Side-chain substitutions in a minibinder against a Corynebacterium Tyr recombinase domain

The target was a Tyr recombinase domain-containing protein from Corynebacterium, possibly a single domain of the full protein.

Target sequence: MLRAQLLTILDLTTGAGLSSQEIRHLRGSDISPLELPERTVVQIAVRKKGVVSRVVPVVCPVRGHRLLTRAREVGQGYVFPIVGETMPRNAICHVAEELVEQGFPGFNAAALRNRWVVKLASDPGVPAAMLMKMAGIADLRVLHDLEADLPKFSPEDEARALLHCKGEDL

Its site combined hydrophobic helical residues (L6, L7, L10, V62, L112) and a loop running from G103 to F107 with several basic side chains (R3, R63, R66, R115, K119). The binder, 73 residues long, faced this surface with two helices.

Starting binder sequence: NKFDLSEKQELLEDIFEEMFFLAKLGGGNFFFEVIDMFDELLEAAVNMTIEELEKYFKKKFKKLKKKIKKKNR

Modelled complex:
């Protein structure tokens, strides 16, 4: 149970940028395939107050396969593995507490989500507008708080990026 | 894909358990390194056979284990 819970947390935080609350509410019916010309990927409809607030693609084939398999197993049930039928309010932090009790390092779900945000913010293929939409953030000030984790570029790298952009536009 | 994702998934879950045990030995300082290494393995696994993935894992695991021992001295 604990291994499956932790792997699900990692898929949904570092892999898809969900918060603890979003993980607890996620149903199998919220996960679906997305057919692209290149290949099929997985997407997650993330809900706030019962309404889809954003949609997040999961393009890692291994994580996508795990999530879609789980979604098919549970149908409209919870994606996050639990004992019984009622989702505990503390389900996610309980995993971290149980890990600490067994002598493992704990985790902070917000810190795990922030790793996903940093990965997208660092990807040259992900414009800021896409990041804000997928992450559900209203402005870029959150990136200031993560600045230490963002990549550093030389002036030469920045100049090359601008030259490459103009070359492709021509 | 080079091979069945279900088979890769089972191996990667076992690999995760081995790596996560290593985080226990290293303490909180190595938790994110383990998570990052697992993310690298997930990305690499798409283009690897099972044998290639096991070899790649053993190489990464040995490096991380050395790093943990060095910091714990």
């Amino acid at each position: 149970m604990l291994r499956a819970q932790l792997l699900t947390i990692l898929d949904l935080t570092t892999g898809a940028g969900l918060s603890s609350q979003e993980i607890r509410h996620l149903r199998g019916s919220d996960i679906s395939p997305l057919e692209l010309p290149e290949r099929t990927v997985v997407q997650i409809a993330v809900r706030k107050k019962g309404v889809v607030s954003r949609v997040v693609p999961v393009v890692c084939p291994v994580r996508g396969h795990r999530l879609l398999t789980r979604a098919r197993e549970v149908g409209q049930g919870y994606v996050f593995p639990i004992v019984g039928e009622t989702m505990p309010r503390n389900a996610i932090c309980h995993v971290a507490e149980e890990l600490v009790e067994q002598g493992f390092p704990g985790f902070n779900a917000a810190a795990l989500r922030n790793r996903w945000v940093v990965k997208l913010a660092s990807d040259p293929g992900v414009p800021a507008a896409m990041l804000m939409k997928m992450a559900g953030i209203a402005d870029l000030r959150v990136l200031h708080d993560l600045e230490a984790d963002l990549p550093k570029f030389s002036p030469e790298d920045e100049a090359r990026a601008l030259l490459h952009c103009k070359g492709e536009d021509l | 894909n080079k091979f069945d994702l279900s088979e890769k998934q089972e191996l990667l879950e076992d690999i995760f358990e081995e790596m996560f045990f290593l985080a226990k030995l290293g303490g909180g300082n190595f938790f994110f390194e383990v998570i990052d290494m697992f993310d690298e393995l997930l990305e690499a696994a798409v283009n690897m056979t099972i044998e290639e993935l096991e070899k790649y894992f053993k190489k990464k695991f040995k490096k991380l284990k050395k790093k943990i021992k060095k910091k714990n001295r």

All structures and binding outcomes described here were computed, and none was measured. Each step altered the best binder so far, called the reference, and was compared with it.

Step 1. In the L42->N variant, the binder's predicted hold on the target was stronger. In helix 2, leucine had packed against target V62 and R63. Asparagine kept the R63 contact and hydrogen-bonded to R66, suggesting that a small polar group suited this arginine-rich patch. Binder D39 also gained a hydrogen bond to target T14, although binder E13 and D14 lost their salt bridges to target R3. This variant became the reference.

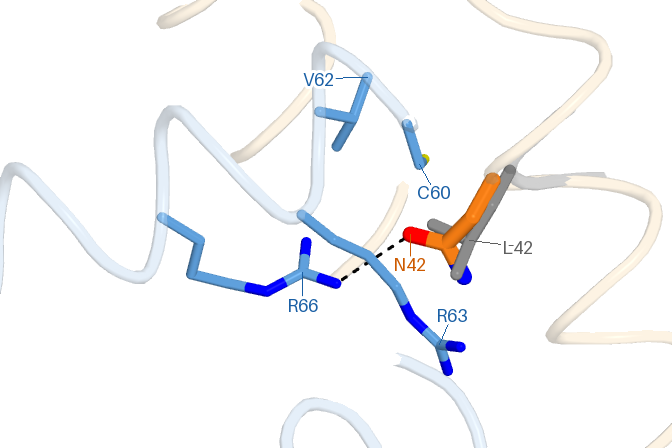
L42->N beside target C60, V62, R63 and R66, with the old side chain gray, the new one orange and target residues blue. These views use one predicted model apiece and draw its polar contacts as dashes; the discussion ignores those that don't recur across predictions.

Step 2. Predicted binding after F16->Y was weaker. From helix 1, phenylalanine had rested on target L6, L7 and L10. Tyrosine kept the first two but touched R3 instead of L10. Its hydroxyl was probably a poor match for the leucine cluster, and F16 was retained.

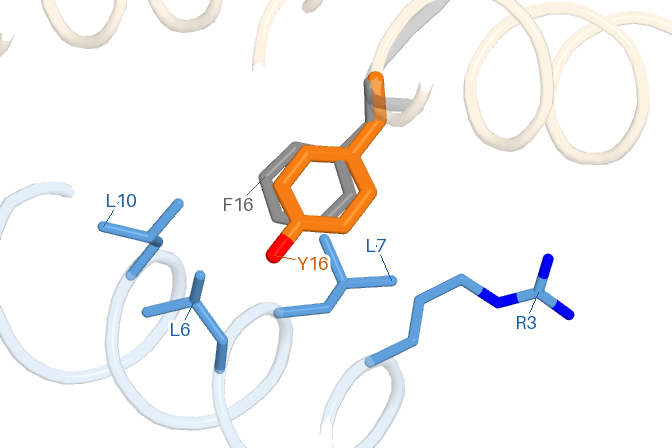
F16->Y with target R3, L6, L7 and L10.

Step 3. The F31->M variant showed essentially unchanged binding in the model. The helix 2 ring had lain against target P105 and F107, whereas methionine reached only P105. The F107 contact thus appeared dispensable, but the substitution offered no advantage and was not kept.

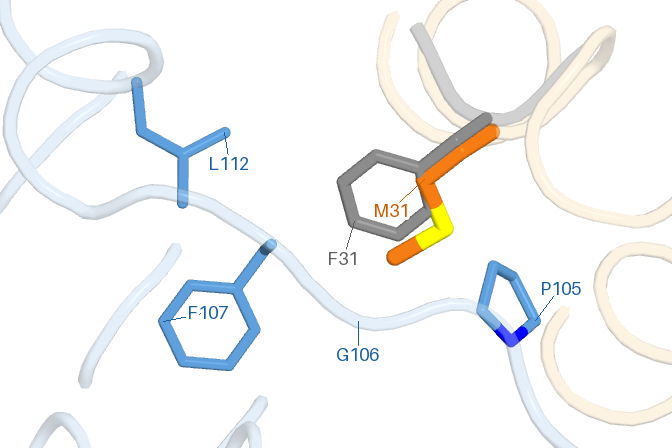
F31->M with target P105, G106, F107 and L112.

Step 4. Here F16->L raised predicted binding. Leucine packed only on target L7, where the ring had touched three leucines. Elsewhere, binder E13 and D14 recovered their salt bridges to target R3, and binder Q9 hydrogen-bonded to the backbone of target V62, while a few packing contacts lapsed. The smaller side chain may have let helix 1 settle more favorably. L16 joined N42 in the reference.

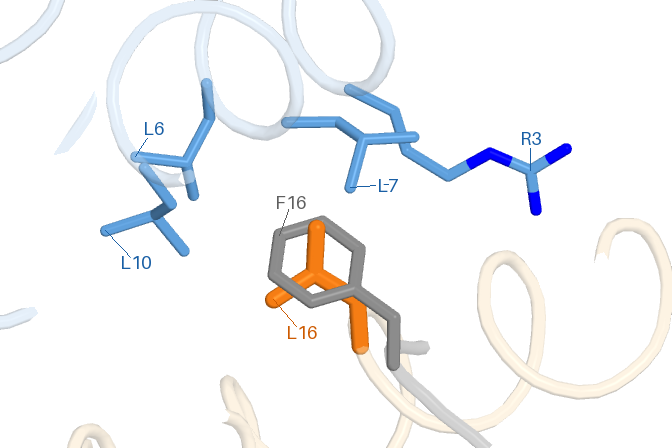
F16->L with target R3, L6, L7 and L10.

Step 5. With L16->I in place, the target was predicted to be engaged far less well than by the reference. Isoleucine left target L7 and merely grazed R66, while binder Q9 lost its hydrogen bonds to target V62 and R66. Because the two residues are isomers, shape was the likely cause: isoleucine branches at the beta carbon, close to the helix backbone, and may have forced the helix to sit differently. L16 stayed.

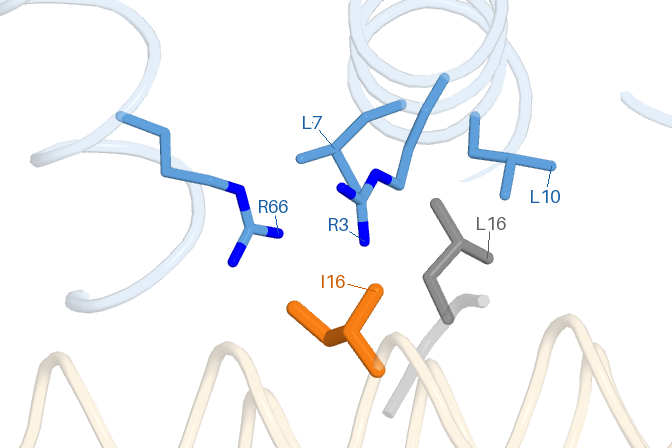
L16->I with target R3, L7, L10 and R66.

Step 6. In the F32->G variant, the binder's computed grip was about the same. The helix 2 ring had packed on target A111 and R115, and glycine instead made a backbone hydrogen bond to R115. Either that bond compensated or the ring had contributed little. The reference kept F32.

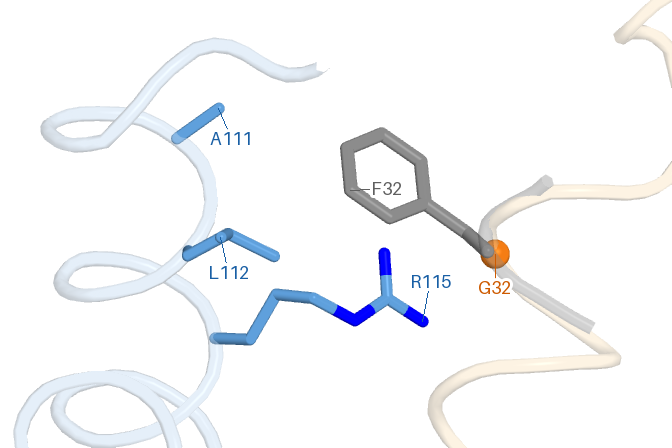
F32->G with target A111, L112 and R115.

Step 7. Binding after Q9->S + V46->A was predicted to be stronger. In helix 1, serine preserved glutamine's hydrogen bond to target R66 but gave up the packing on it and the bond to the V62 backbone. In the loop after helix 2, alanine touched target P61 as valine had. Binder L5 gained packing on target P61 and V62, and binder S6 bonded to target H65. Shorter side chains may have allowed a closer approach, though neither substitution could be credited alone. Both were carried forward.

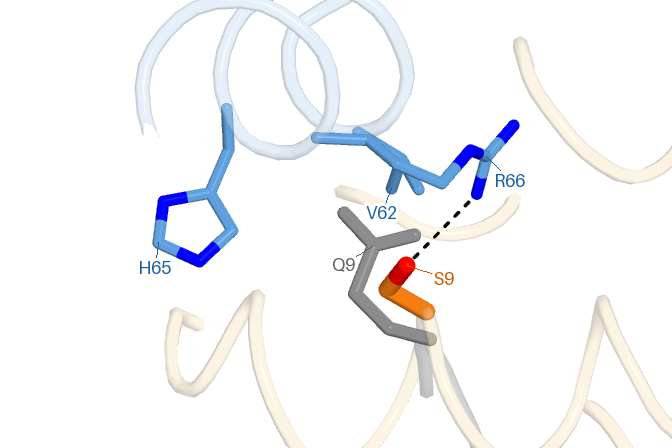
Q9->S with target V62, H65 and R66.

Step 8. The N42->Y variant showed reduced binding in the model. Tyrosine still hydrogen-bonded to target R66 and packed more widely, on C60, V62, R63 and R66. However, binder L16 and I35 both lost contact with target L10, and binder E13 lost its salt bridge to target R3. The bulky ring apparently gained local contact at the expense of the wider fit, so N42 remained.

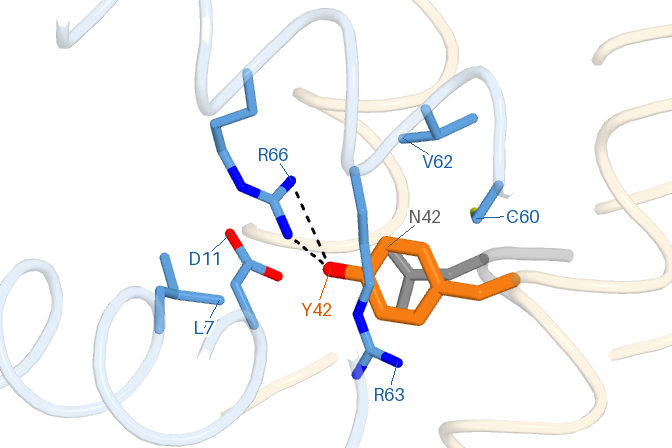
N42->Y with target L7, D11, C60, V62, R63 and R66.

Step 9. Here F20->L kept predicted binding steady. In helix 1, leucine maintained the packing on target L6 and F104 but lost L99. Binder K2 also came near the like-charged target R72. A smaller hydrophobic residue seemed sufficient at position 20, but the reference was left unaltered.

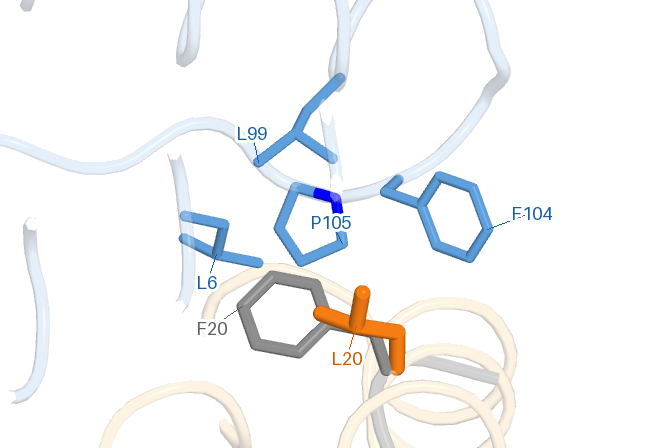
F20->L with target L6, L99, F104 and P105.

Step 10. With G28->E in place, the target was engaged about as well as by the reference, according to the model. Glycine, in the loop between the helices, had only brushed target P105, and glutamate found no lasting partner. Binder F21 lost its packing on target F104 without evident cost. Position 28 appeared peripheral, and glycine was retained.

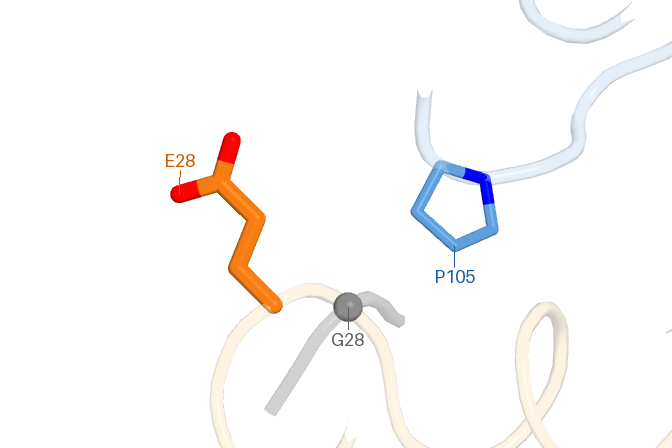
G28->E with target P105.

Step 11. In the K2->D variant, the binder's predicted hold was effectively unchanged. Lysine, near the amino terminus, had made no persistent contact, while aspartate lay against target H65. Reversing the charge produced no salt bridge, which may explain the lack of effect. The substitution was not adopted.

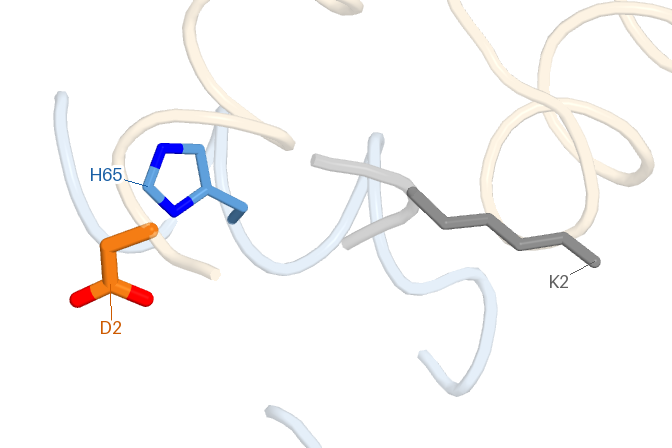
K2->D with target H65, the old binder laid onto the new pose.

Step 12. Computed binding after S6->N was about the same. Both small polar residues hydrogen-bonded from helix 1 to target H65, so they seemed interchangeable. Binder K24 lost its bond to the backbone of target Q102, with no clear penalty. S6 stayed.

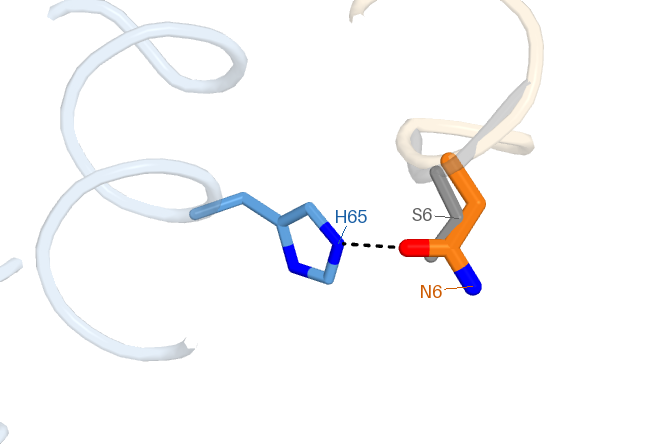
S6->N with target H65.

Step 13. The A23->S + E43->D variant showed little change in predicted binding. Serine in helix 1 packed on target P105 as alanine had, while the shorter aspartate in helix 2 scarcely reached target C60, on which glutamate had rested. These modest changes were tolerated together, and neither was kept.

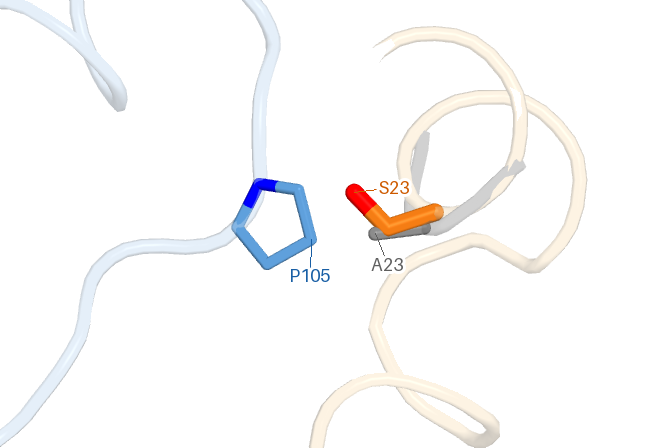
A23->S with target P105.

Step 14. Here E17->A left expected binding level. The helix 1 glutamate had packed and formed a salt bridge with target R3, which alanine hardly touched, and binder F21 again lost target F104. Binder E13 and D14 also paired with R3 in the reference, so a third acid may have been redundant. The reference retained E17.

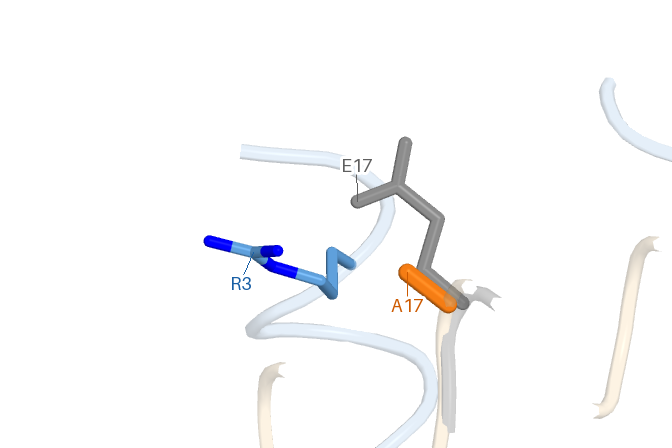
E17->A with target R3.

Step 15. With F21->E + E43->D in place, predicted engagement of the target roughly matched the reference. Glutamate in helix 1 still lay against target F104, and aspartate at 43 again only skimmed target C60. An aromatic ring therefore seemed unnecessary at position 21. Neither substitution was adopted.

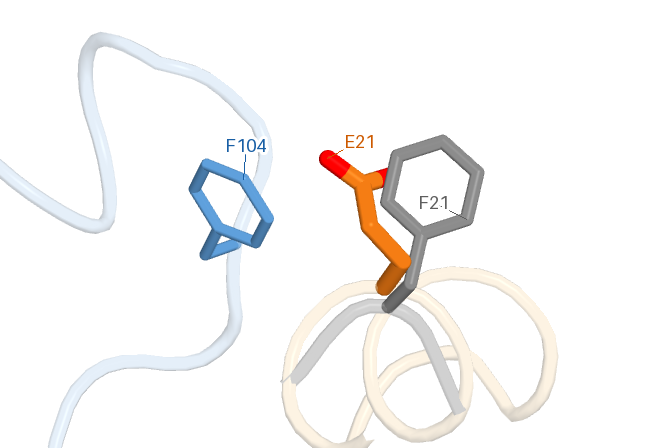
F21->E with target F104.

The best design overall was that of step 7, carrying Q9->S + F16->L + L42->N + V46->A. It was predicted to bind far better than the starting binder, and its interface was modelled with confidence.

Final binder sequence: NKFDLSEKSELLEDILEEMFFLAKLGGGNFFFEVIDMFDELNEAAANMTIEELEKYFKKKFKKLKKKIKKKNR

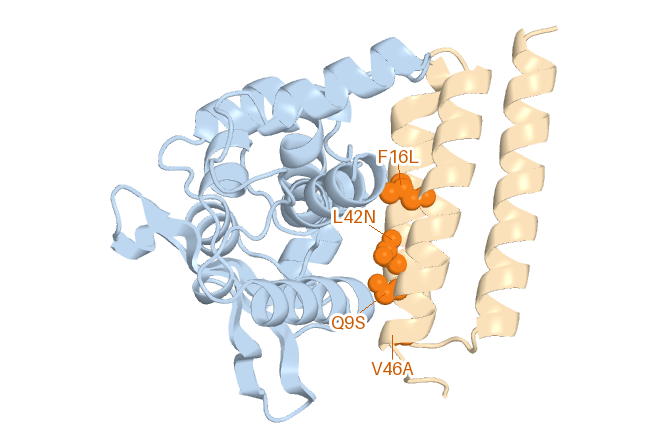
The final complex, with the target pale blue, the binder pale orange and the side chains that differ from the start as orange spheres.

The predictions favored a hydrophobic center in which binder L16, I35 and F38 covered target L10 and its neighbors, with F20 and F31 against the target's F104 to F107 loop. Position 16 was especially sensitive: leucine was preferred to phenylalanine, while tyrosine and above all isoleucine were to be avoided. Around target P61 to R66, they favored compact side chains, namely asparagine at 42 rather than leucine or bulky tyrosine, and serine at 9 together with alanine at 46.

Acidic binder residues met the target's basic rim, with E13, D14 and E17 at R3, D36 at R115, and D39 at R63 and K119. Of these, only E17 was tested, and it appeared dispensable. Binder positions 2, 6, 20, 21, 23, 28, 31, 32 and 43 also tolerated the substitutions tried. Overall, the predictions favored side chains that let both helices sit well over those that merely added local contacts.